# Side-chain swaps in an antibody against TolA

The target is the cell envelope integrity protein TolA from Enterobacteriaceae: MKYMALIITALALAGCAHKAPSSPKVSQSTDVAAYAAEFRNAVQAKIYDADMYAGNNCVLQISMQRDGKINDVTAQGGDPALCQAAIKAVQVAEIPAPPTDEIYNKVKNARLDFAL

The starting antibody Fv is: VH: EVKLHQSGAELVNPGASVKISCKAPGYGLNSSNMEWVKQRPGHGLEWIGEIYPAIGLTNYNEKFKDKATFTADTSSNTAYMQLSSLTSDDSAVYYCAKLILEYWGQGTTVTVSS VL: DIELTQSPSSMYASLGERVTITCKASQDIHNFLNWFQQKPGKSPKTLIYHASKLADGVPSRFSGSGSGQDYSLIISSLEFEDMGIYYCLQSYDTPYTFGGGTKLELK

Here is the predicted structure of the unmutated complex.
């Protein structure tokens, strides 16, 4: 998990693990804005035919567990069709866990505006 | 020096709405959040919530989720808070702030007439 | 919500005196504790962030200490301009919450 710590220093390190991969689901983001962008991108990747919604938005209320699983998602306003698509996208998105309690506490009950 | 500049005082009728602006020149809203705080005599300071404009993220204190609505215009570096369905309990001074970054607006006094 | 109990609620102190104001959290807040000063008719001013870090432009007579649930603001030698109300704020978990305030008056 030292990938992001080496971004500034482009040193090649020998990889050594041939272990069967588990499901690593922890974000390497360093602040709330970076994590929220990662979350938003994961959800947007599951909104298909995005140009059908150009100029529209949907505000979602999200409840997240510490491991990144979504407890609940509801529309707070916006275009009904986009909101339906965005809710489905949240339900199937592969959302990594927040890396710290600080980031989790900021995003766990956030509202997100999906404007396309 | 970076200063948060808020819109002027408001005198409003019960049941009305008000929209407070907070301009953040320089550092701007594109890379950070804006937070909102309420102050009434006898009730201290209350955190209303925050907005991250560039990523479309908002957090509301549950107490204020049906009272306050945050928006922002990143091209003008201006954040907004709308207060709806005003009652006498909403008479207060409202601040915008970057609490971690040490900046506070000058405050906007809202007075809801009887 | 995380409660902050701030003590004392008010106090009188003399110029040059060492002043200590305390803030106790209802749970561990991992040093996400901030201190603010508010003078009459003015907006709050940040003094200390992350328990012990001095904000820019704040005189070095101000310091913060503590960890876990127990935090303190210290004024090493009180000056006339230090009169006002002091607040702690936890920024560990939303909603962020303030202490009840400490009114500091000169004797």
């Amino acid at each position: 998990m030292k990938y992001m710590a080496l971004i500034i220093t482009a040193l090649a390190l020998a990889g050594c693990a041939h272990k069967a991969p588990s499901s690593p689901k922890v974000s390497q983001s360093t602040d709330v804005a970076a994590y929220a962008a990662e979350f938003r991108n994961a959800v947007q990747a599951k909104i298909y035919d995005a140009d059908m919604y150009a100029g529209n938005n949907c505000v979602l209320q999200i409840s997240m567990q510490r491991d990144g699983k979504i407890n609940d998602v509801t529309a707070q306003g916006g275009d009904p069709a986009l909101c339906q698509a965005a809710i489905k996208a949240v339900q199937v998105a592969e959302i990594p866990a927040p890396p710290t309690d600080e980031i989790y506490n900021k995003v766990k009950n956030a509202r997100l505006d999906f404007a396309l | 020096e970076v200063k948060l500049h808020q819109s002027g005082a408001e005198l409003v009728n019960p049941g009305a709405s008000v929209k407070i602006s907070c301009k953040a020149p320089g550092y701007g809203l594109n890379s950070s959040n804006m937070e909102w705080v309420k102050q009434r005599p006898g009730h201290g300071l209350e955190w209303i919530g925050e907005i991250y404009p560039a990523i479309g993220l908002t957090n509301y204190n549950e107490k204020f989720k049906d009272k306050a609505t945050f928006t922002a215009d990143t091209s003008s570096n201006t954040a907004y808070m709308q207060l709806s369905s005003l009652t006498s309990d909403d008479s207060a001074v409202y601040y915008c702030a970057k609490l971690i970054l040490e900046y506070w607006g000058q405050g906007t006094t809202v007075t809801v007439s009887s | 919500d995380i409660e902050l109990t701030q003590s004392p609620s008010s106090m009188y102190a003399s110029l040059g005196e060492r002043v200590t104001i305390t803030c106790k959290a209802s749970q561990d807040i991992h040093n996400f504790l901030n201190w603010f000063q508010q003078k009459p008719g003015k907006s709050p001013k940040t003094l200390i962030y992350h328990a012990s870090k001095l904000a820019d432009g704040v005189p070095s007579r101000f310091s913060g200490s503590g960890s876990g649930q127990d935090y303190s603001l210290i004024i090493s030698s009180l000056e006339f301009e230090d009169m006002g109300i002091y607040y702690c704020l936890q920024s560990y978990d939303t909603p962020y919450t303030f202490g009840g305030g400490t009114k500091l008056e000169l004797k």

All structures and binding effects here come from computer prediction, with none measured at the bench.

The site spans TolA's helical stretches from Pro24 to Arg40 and Asp101 to Val107, then a loop and a strand running to Ala115. Antibody residues are labelled heavy or light, and all others belong to TolA. Numbering is sequential along each chain.

## Design 1

Problem: What do heavy N30L in CDR-H1 and heavy A54D and I55V in CDR-H2 do to the starting antibody?

Solution: Predicted affinity increases greatly, making this the running best. Heavy Val55, like the isoleucine before it, rests against Ala33 and Ala36 and hydrogen-bonds through its backbone to Arg40. Heavy Asp54 newly grazes Arg40, perhaps adding charge attraction, while heavy position 30 still lacks a lasting contact. The pose shifts, and light Tyr92 loses its hydrogen bond to Asp101. These contacts hardly explain so large a gain.

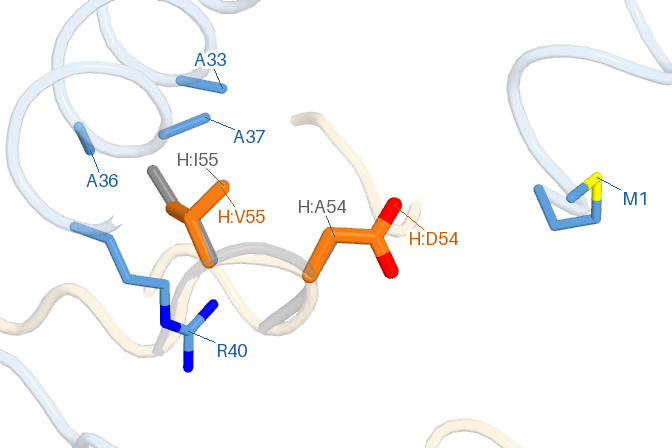
Heavy I55V and A54D near Ala33, Ala36 and Arg40, with the old binder overlaid on the new pose, old side chains gray, new ones orange and target residues blue. Throughout, dashed lines are the polar contacts of just the one model drawn; the discussion ignores those that don't recur across predictions.

## Design 2

Problem: How does heavy Y52F in CDR-H2 compare with the running best?

Solution: It is predicted to bind worse and is dropped. Phenylalanine preserves the ring's contact with Val32 but lacks the hydroxyl that hydrogen-bonds to Lys106, which probably accounts for the loss.

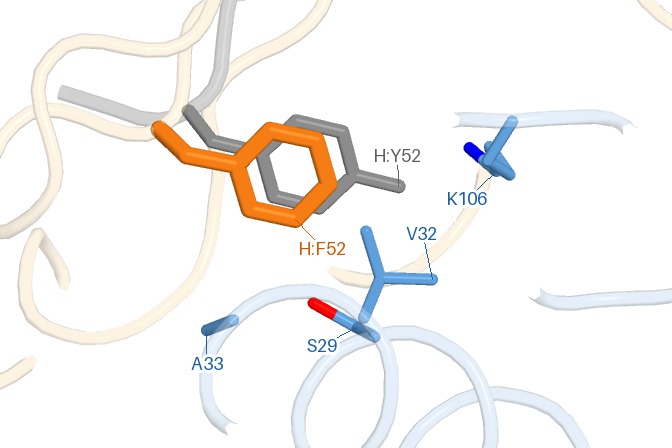
Heavy Y52F beside Ser29, Val32 and Lys106.

## Design 3

Problem: What follows from heavy L57F in CDR-H2?

Solution: Predicted affinity decreases, so leucine stays. Heavy Leu57 nestles against Ala110 and Leu112, whereas phenylalanine meets Val107 and Ala110. Nearby, heavy Val55 loses touch with Ala33. The flat, bulkier ring seems to fit this hydrophobic patch less well.

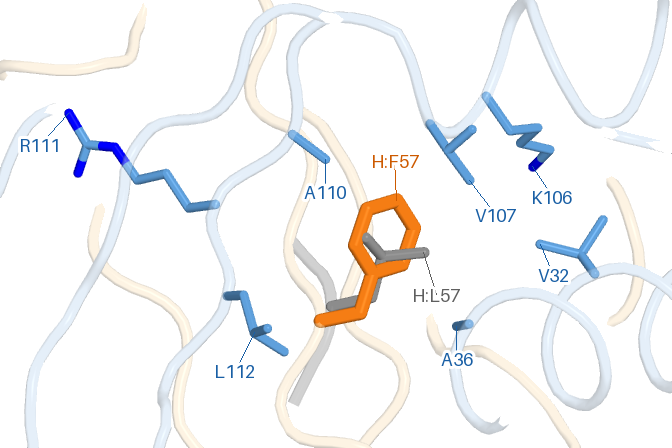
Heavy L57F among Val107, Ala110 and Leu112.

## Design 4

Problem: How do heavy I100V in CDR-H3 and light K53D in CDR-L2 fare together?

Solution: The pair is superior by the score and joins the running best. Heavy Val100 retains isoleucine's contact with Lys25, and heavy Glu102 now leans on that lysine too. Light Asp53 gives up a faint contact with Pro24. A trimmer side chain or more negative charge may suit the surroundings of Lys25, but neither swap is tested alone.

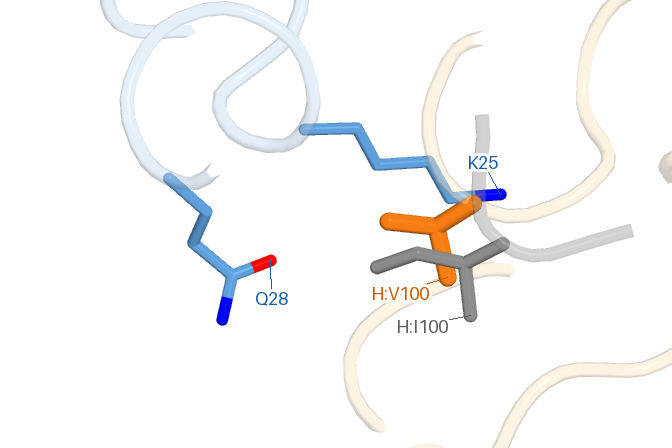
Heavy I100V with Lys25 and Gln28.

## Design 5

Problem: What happens with light Y49W in the framework, light D56S in CDR-L2 and light Y92L in CDR-L3?

Solution: The design is predicted to bind far worse and is discarded. No reliable pose emerges, so only the old contacts offer clues. Light Tyr49 lies against Pro24 and Lys25, light Tyr92 hydrogen-bonds through its backbone to Asn105, and light Asp56 has no steady partner. Replacing either tyrosine could disturb the fit.

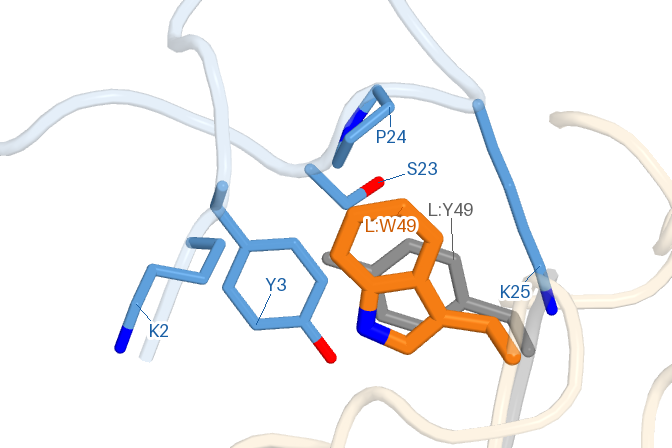
Light Y49W overlaid on the earlier pose, near Pro24 and Lys25.

## Design 6

Problem: What is the effect of heavy S31D and S32A in CDR-H1, heavy G56L in CDR-H2 and light H30R in CDR-L1?

Solution: Predicted affinity increases, and all four swaps carry forward. Light Arg30, long and positively charged, forms a salt bridge with Asp101 where histidine has no stable contact. Heavy Leu56 keeps glycine's backbone hydrogen bond with Asp113 and adds packing against it. Heavy position 31 remains unengaged, and heavy Ala32 only brushes Ser29, as serine does. The new contacts plausibly help, though their shares cannot be separated.

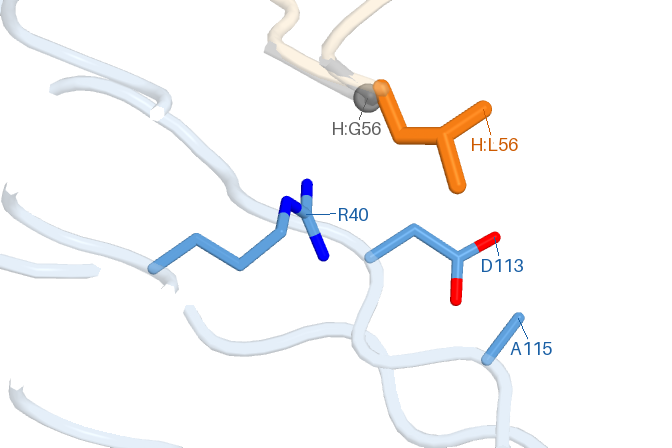
Heavy G56L beside Arg40, Asp113 and Ala115.

## Design 7

Problem: Where do heavy E50L and N59Y in CDR-H2, heavy E102D in CDR-H3 and light D56N in CDR-L2 lead?

Solution: This design is far inferior by the score, and the running best stands. The variant cannot be placed confidently on TolA. In the running best, heavy Glu50 forms a salt bridge with Lys106, heavy Asn59 hydrogen-bonds to that lysine's backbone, and heavy Glu102 pairs with Lys25. Leucine has no charge, tyrosine is bulky and aspartate has less reach, so any of these links might suffer. Light Asp56 has no regular contact to lose.

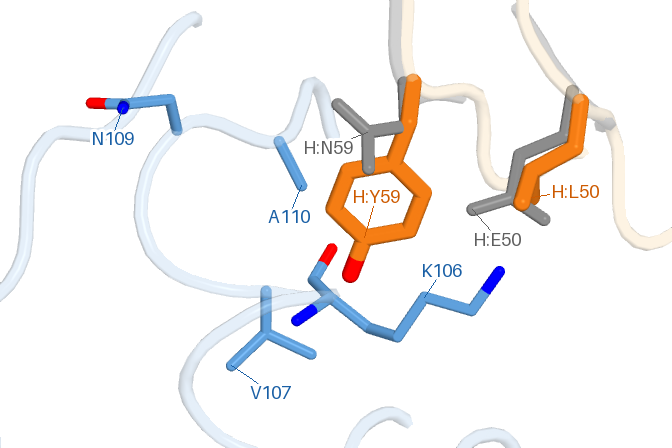
Heavy N59Y and E50L overlaid on the earlier pose, near Lys106 and Ala110.

## Design 8

Problem: How does the antibody respond to heavy L56P and L57I in CDR-H2?

Solution: Predicted affinity decreases sharply, so both leucines remain. Heavy Pro56 preserves the backbone bond and packing with Asp113. Heavy Ile57 adds Ala36 and Arg111 to leucine's partners, Ala110 and Leu112, while heavy Val55 trades packing on Ala33 for Arg40. The contacts do not explain the drop, though rigid proline or branched isoleucine might strain the loop.

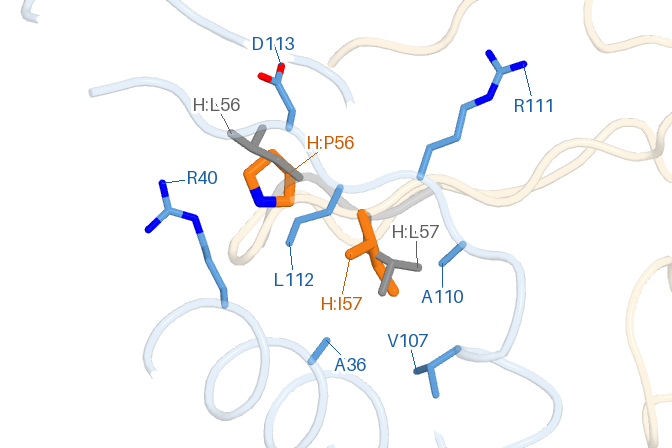
Heavy L57I and L56P with Ala36 and Ala110 through Asp113.

## Design 9

Problem: What does light Y96S in CDR-L3 do?

Solution: It is predicted to bind better and becomes the running best. Light Tyr96 presses on Lys106 and hydrogen-bonds to it, whereas serine scarcely reaches it. Elsewhere, light Ser91 gains backbone and side-chain hydrogen bonds to Gln28, and light His50 meets Pro24. Removing the ring may let the light chain settle against this helix, outweighing the local loss.

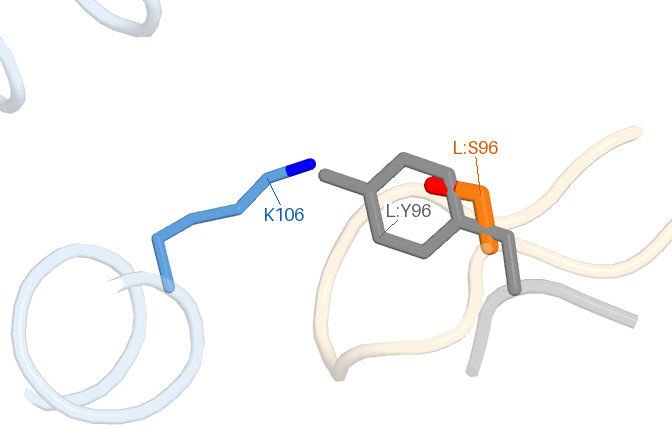
Light Y96S next to Lys106.

## Design 10

Problem: What comes of light F32N in CDR-L1 with light D53R in CDR-L2?

Solution: Predicted affinity is about unchanged, and neither swap is kept. Light Phe32 lies against TolA's Gln28 and Glu102, while asparagine instead hydrogen-bonds to that glutamate. Light Arg53 loses aspartate's marginal contact with Pro24, and light His50 also parts from Pro24. The polar gain may offset the lost packing.

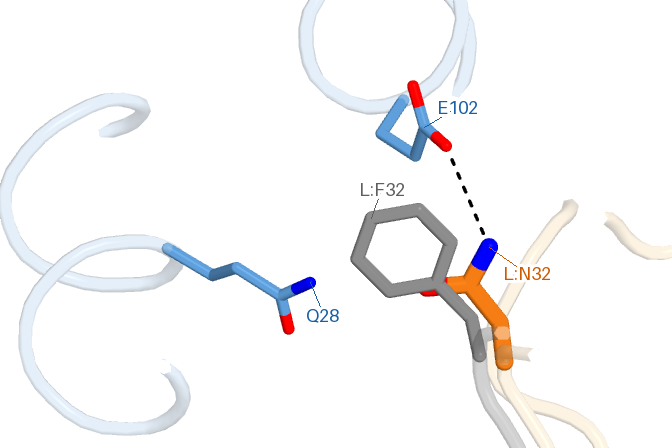
Light F32N with TolA's Gln28 and Glu102.

## Design 11

Problem: How do heavy E50Y and L56Q in CDR-H2, heavy E102L in CDR-H3 and light S91P in CDR-L3 perform?

Solution: They are far inferior by the score and are set aside. The pose is uncertain, but the swaps remove the acids that pair with Lys106 and Lys25, the leucine against Asp113, and the serine bonded to Gln28. Lost charge pairing is one plausible cause among several.

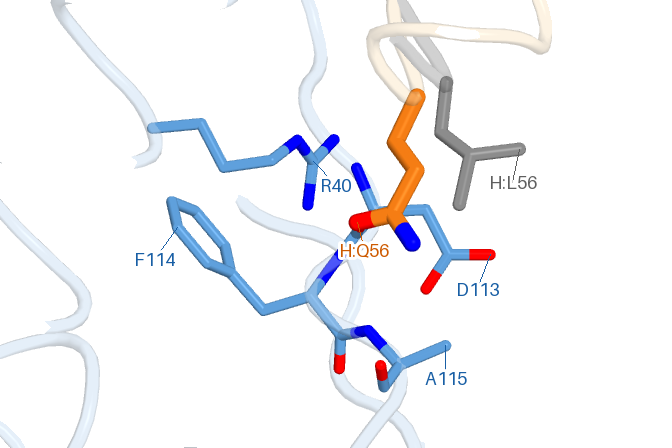
Heavy L56Q overlaid on the earlier pose, near Arg40 and Asp113.

## Design 12

Problem: What results from light S91F and Y92E in CDR-L3?

Solution: The pair is predicted to bind much worse, leaving the running best in place. Light Phe91 merely skims Gln28, without serine's hydrogen bonds. Light Glu92 loses tyrosine's backbone bond to Asn105 and its packing on TolA's Glu102, and probably repels that acid. Heavy Asn33 gains a hydrogen bond to Ser29 and heavy Leu99 reaches Val26, but heavy Asn59 leaves Ala110 and light Phe32 leaves Gln28.

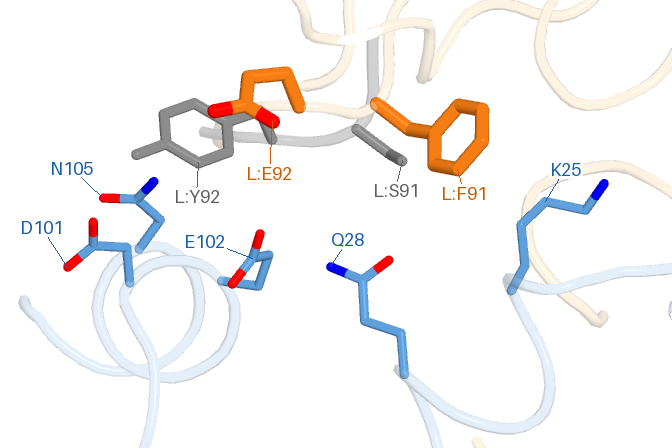
Light Y92E and S91F near TolA's Gln28, Glu102 and Asn105.

## Design 13

Problem: What about heavy Y52R and L57T in CDR-H2, with light S91T and T94V in CDR-L3?

Solution: Predicted affinity decreases steeply, and nothing carries forward. With no dependable pose, the cause is open. The heavy swaps put polar groups where tyrosine covers Ser29 and Val32 and leucine covers Ala110 and Leu112. Light Thr91 might crowd serine's bonds to Gln28, and light Val94 lacks a hydroxyl to repeat threonine's bond to the Asn105 backbone.

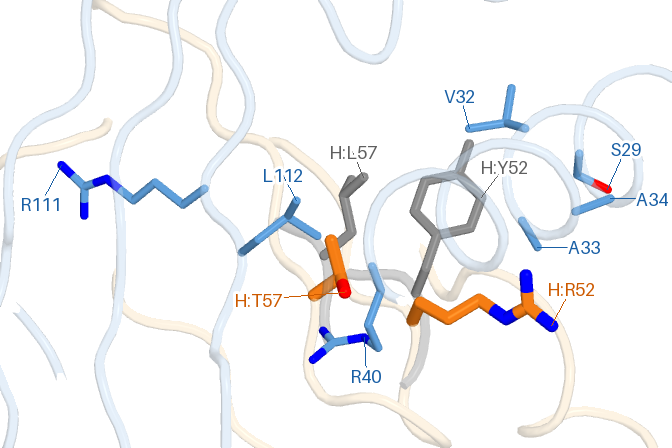
Heavy Y52R and L57T overlaid on the earlier pose, near Ser29, Val32 and Leu112.

## Design 14

Problem: How do heavy A32V (CDR-H1), heavy E50R (CDR-H2), light F32L (CDR-L1) and light T94V (CDR-L3) combine?

Solution: By the score the design is far inferior, so it is dropped. Its placement is unreliable. Heavy Arg50 reverses the charge that pairs with Lys106, a likely penalty. However, the other swaps alter residues that touch Ser29, cover TolA's Gln28 and Glu102, and bond to the Asn105 backbone, so any could contribute.

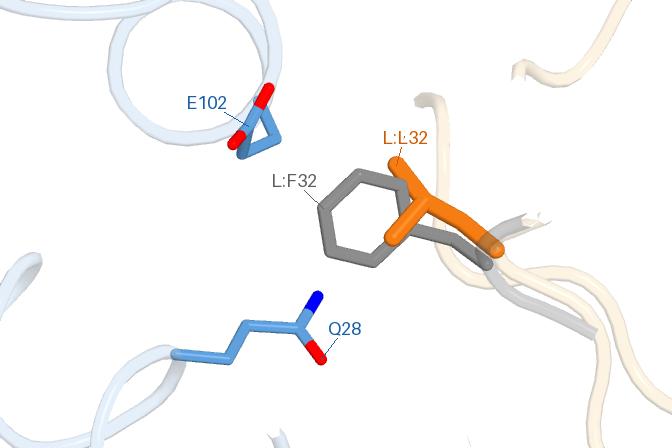
Light F32L overlaid on the earlier pose, near TolA's Gln28 and Glu102.

## Design 15

Problem: What is the effect of heavy A32G in CDR-H1?

Solution: The design is predicted to bind about equally well, and alanine stays. Its methyl group now rests on Ser29, which glycine only grazes, suggesting that this contact contributes little.

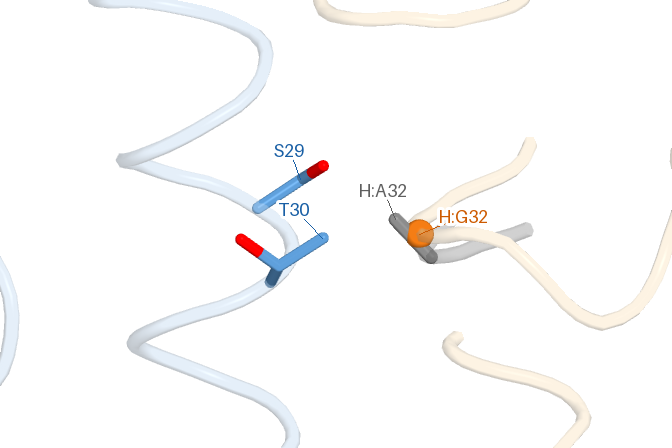
Heavy A32G beside Ser29 and Thr30.

## What TolA wants from a binder

Design 9 is the overall best, predicted to bind far better than the start. It carries heavy N30L, S31D, S32A, A54D, I55V, G56L and I100V, plus light H30R, K53D and Y96S.

Its sequence is: VH: EVKLHQSGAELVNPGASVKISCKAPGYGLLDANMEWVKQRPGHGLEWIGEIYPDVLLTNYNEKFKDKATFTADTSSNTAYMQLSSLTSDDSAVYYCAKLVLEYWGQGTTVTVSS VL: DIELTQSPSSMYASLGERVTITCKASQDIRNFLNWFQQKPGKSPKTLIYHASDLADGVPSRFSGSGSGQDYSLIISSLEFEDMGIYYCLQSYDTPSTFGGGTKLELK

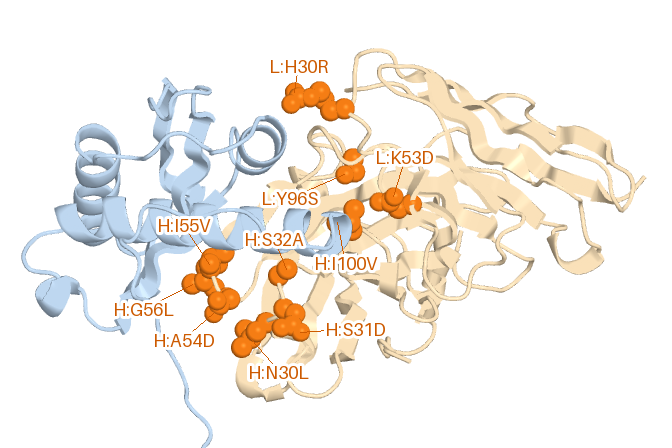
The final complex, with TolA pale blue, the antibody pale orange and side chains that differ from the start as orange spheres.

The predictions favor a CDR-H2 whose backbone, at heavy Leu56 and Thr58, pairs with TolA's strand at Asp113 and Arg111. Around it, they favor aliphatic heavy Val55 against Ala33, Ala36 and Ala37, heavy Leu57 against Ala110 and Leu112, and tyrosine at heavy 52, although its bond to Lys106 is absent from the final model.

The favored charges complement TolA's: heavy Glu50 faces Lys106, heavy Glu102 faces Lys25, light Asp93 faces Lys108 and light Arg30 faces Asp101. In the light chain, small hydroxyl-bearing residues suit positions 91, 94 and 96, while tyrosines at 49 and 92 supply packing.

The predictions disfavor phenylalanine at heavy 52 or 57. Less certainly, because these swaps come in groups, they argue against removing the acid at heavy 50, putting proline at heavy 56, enlarging light Ser91 or placing an acid at light 92.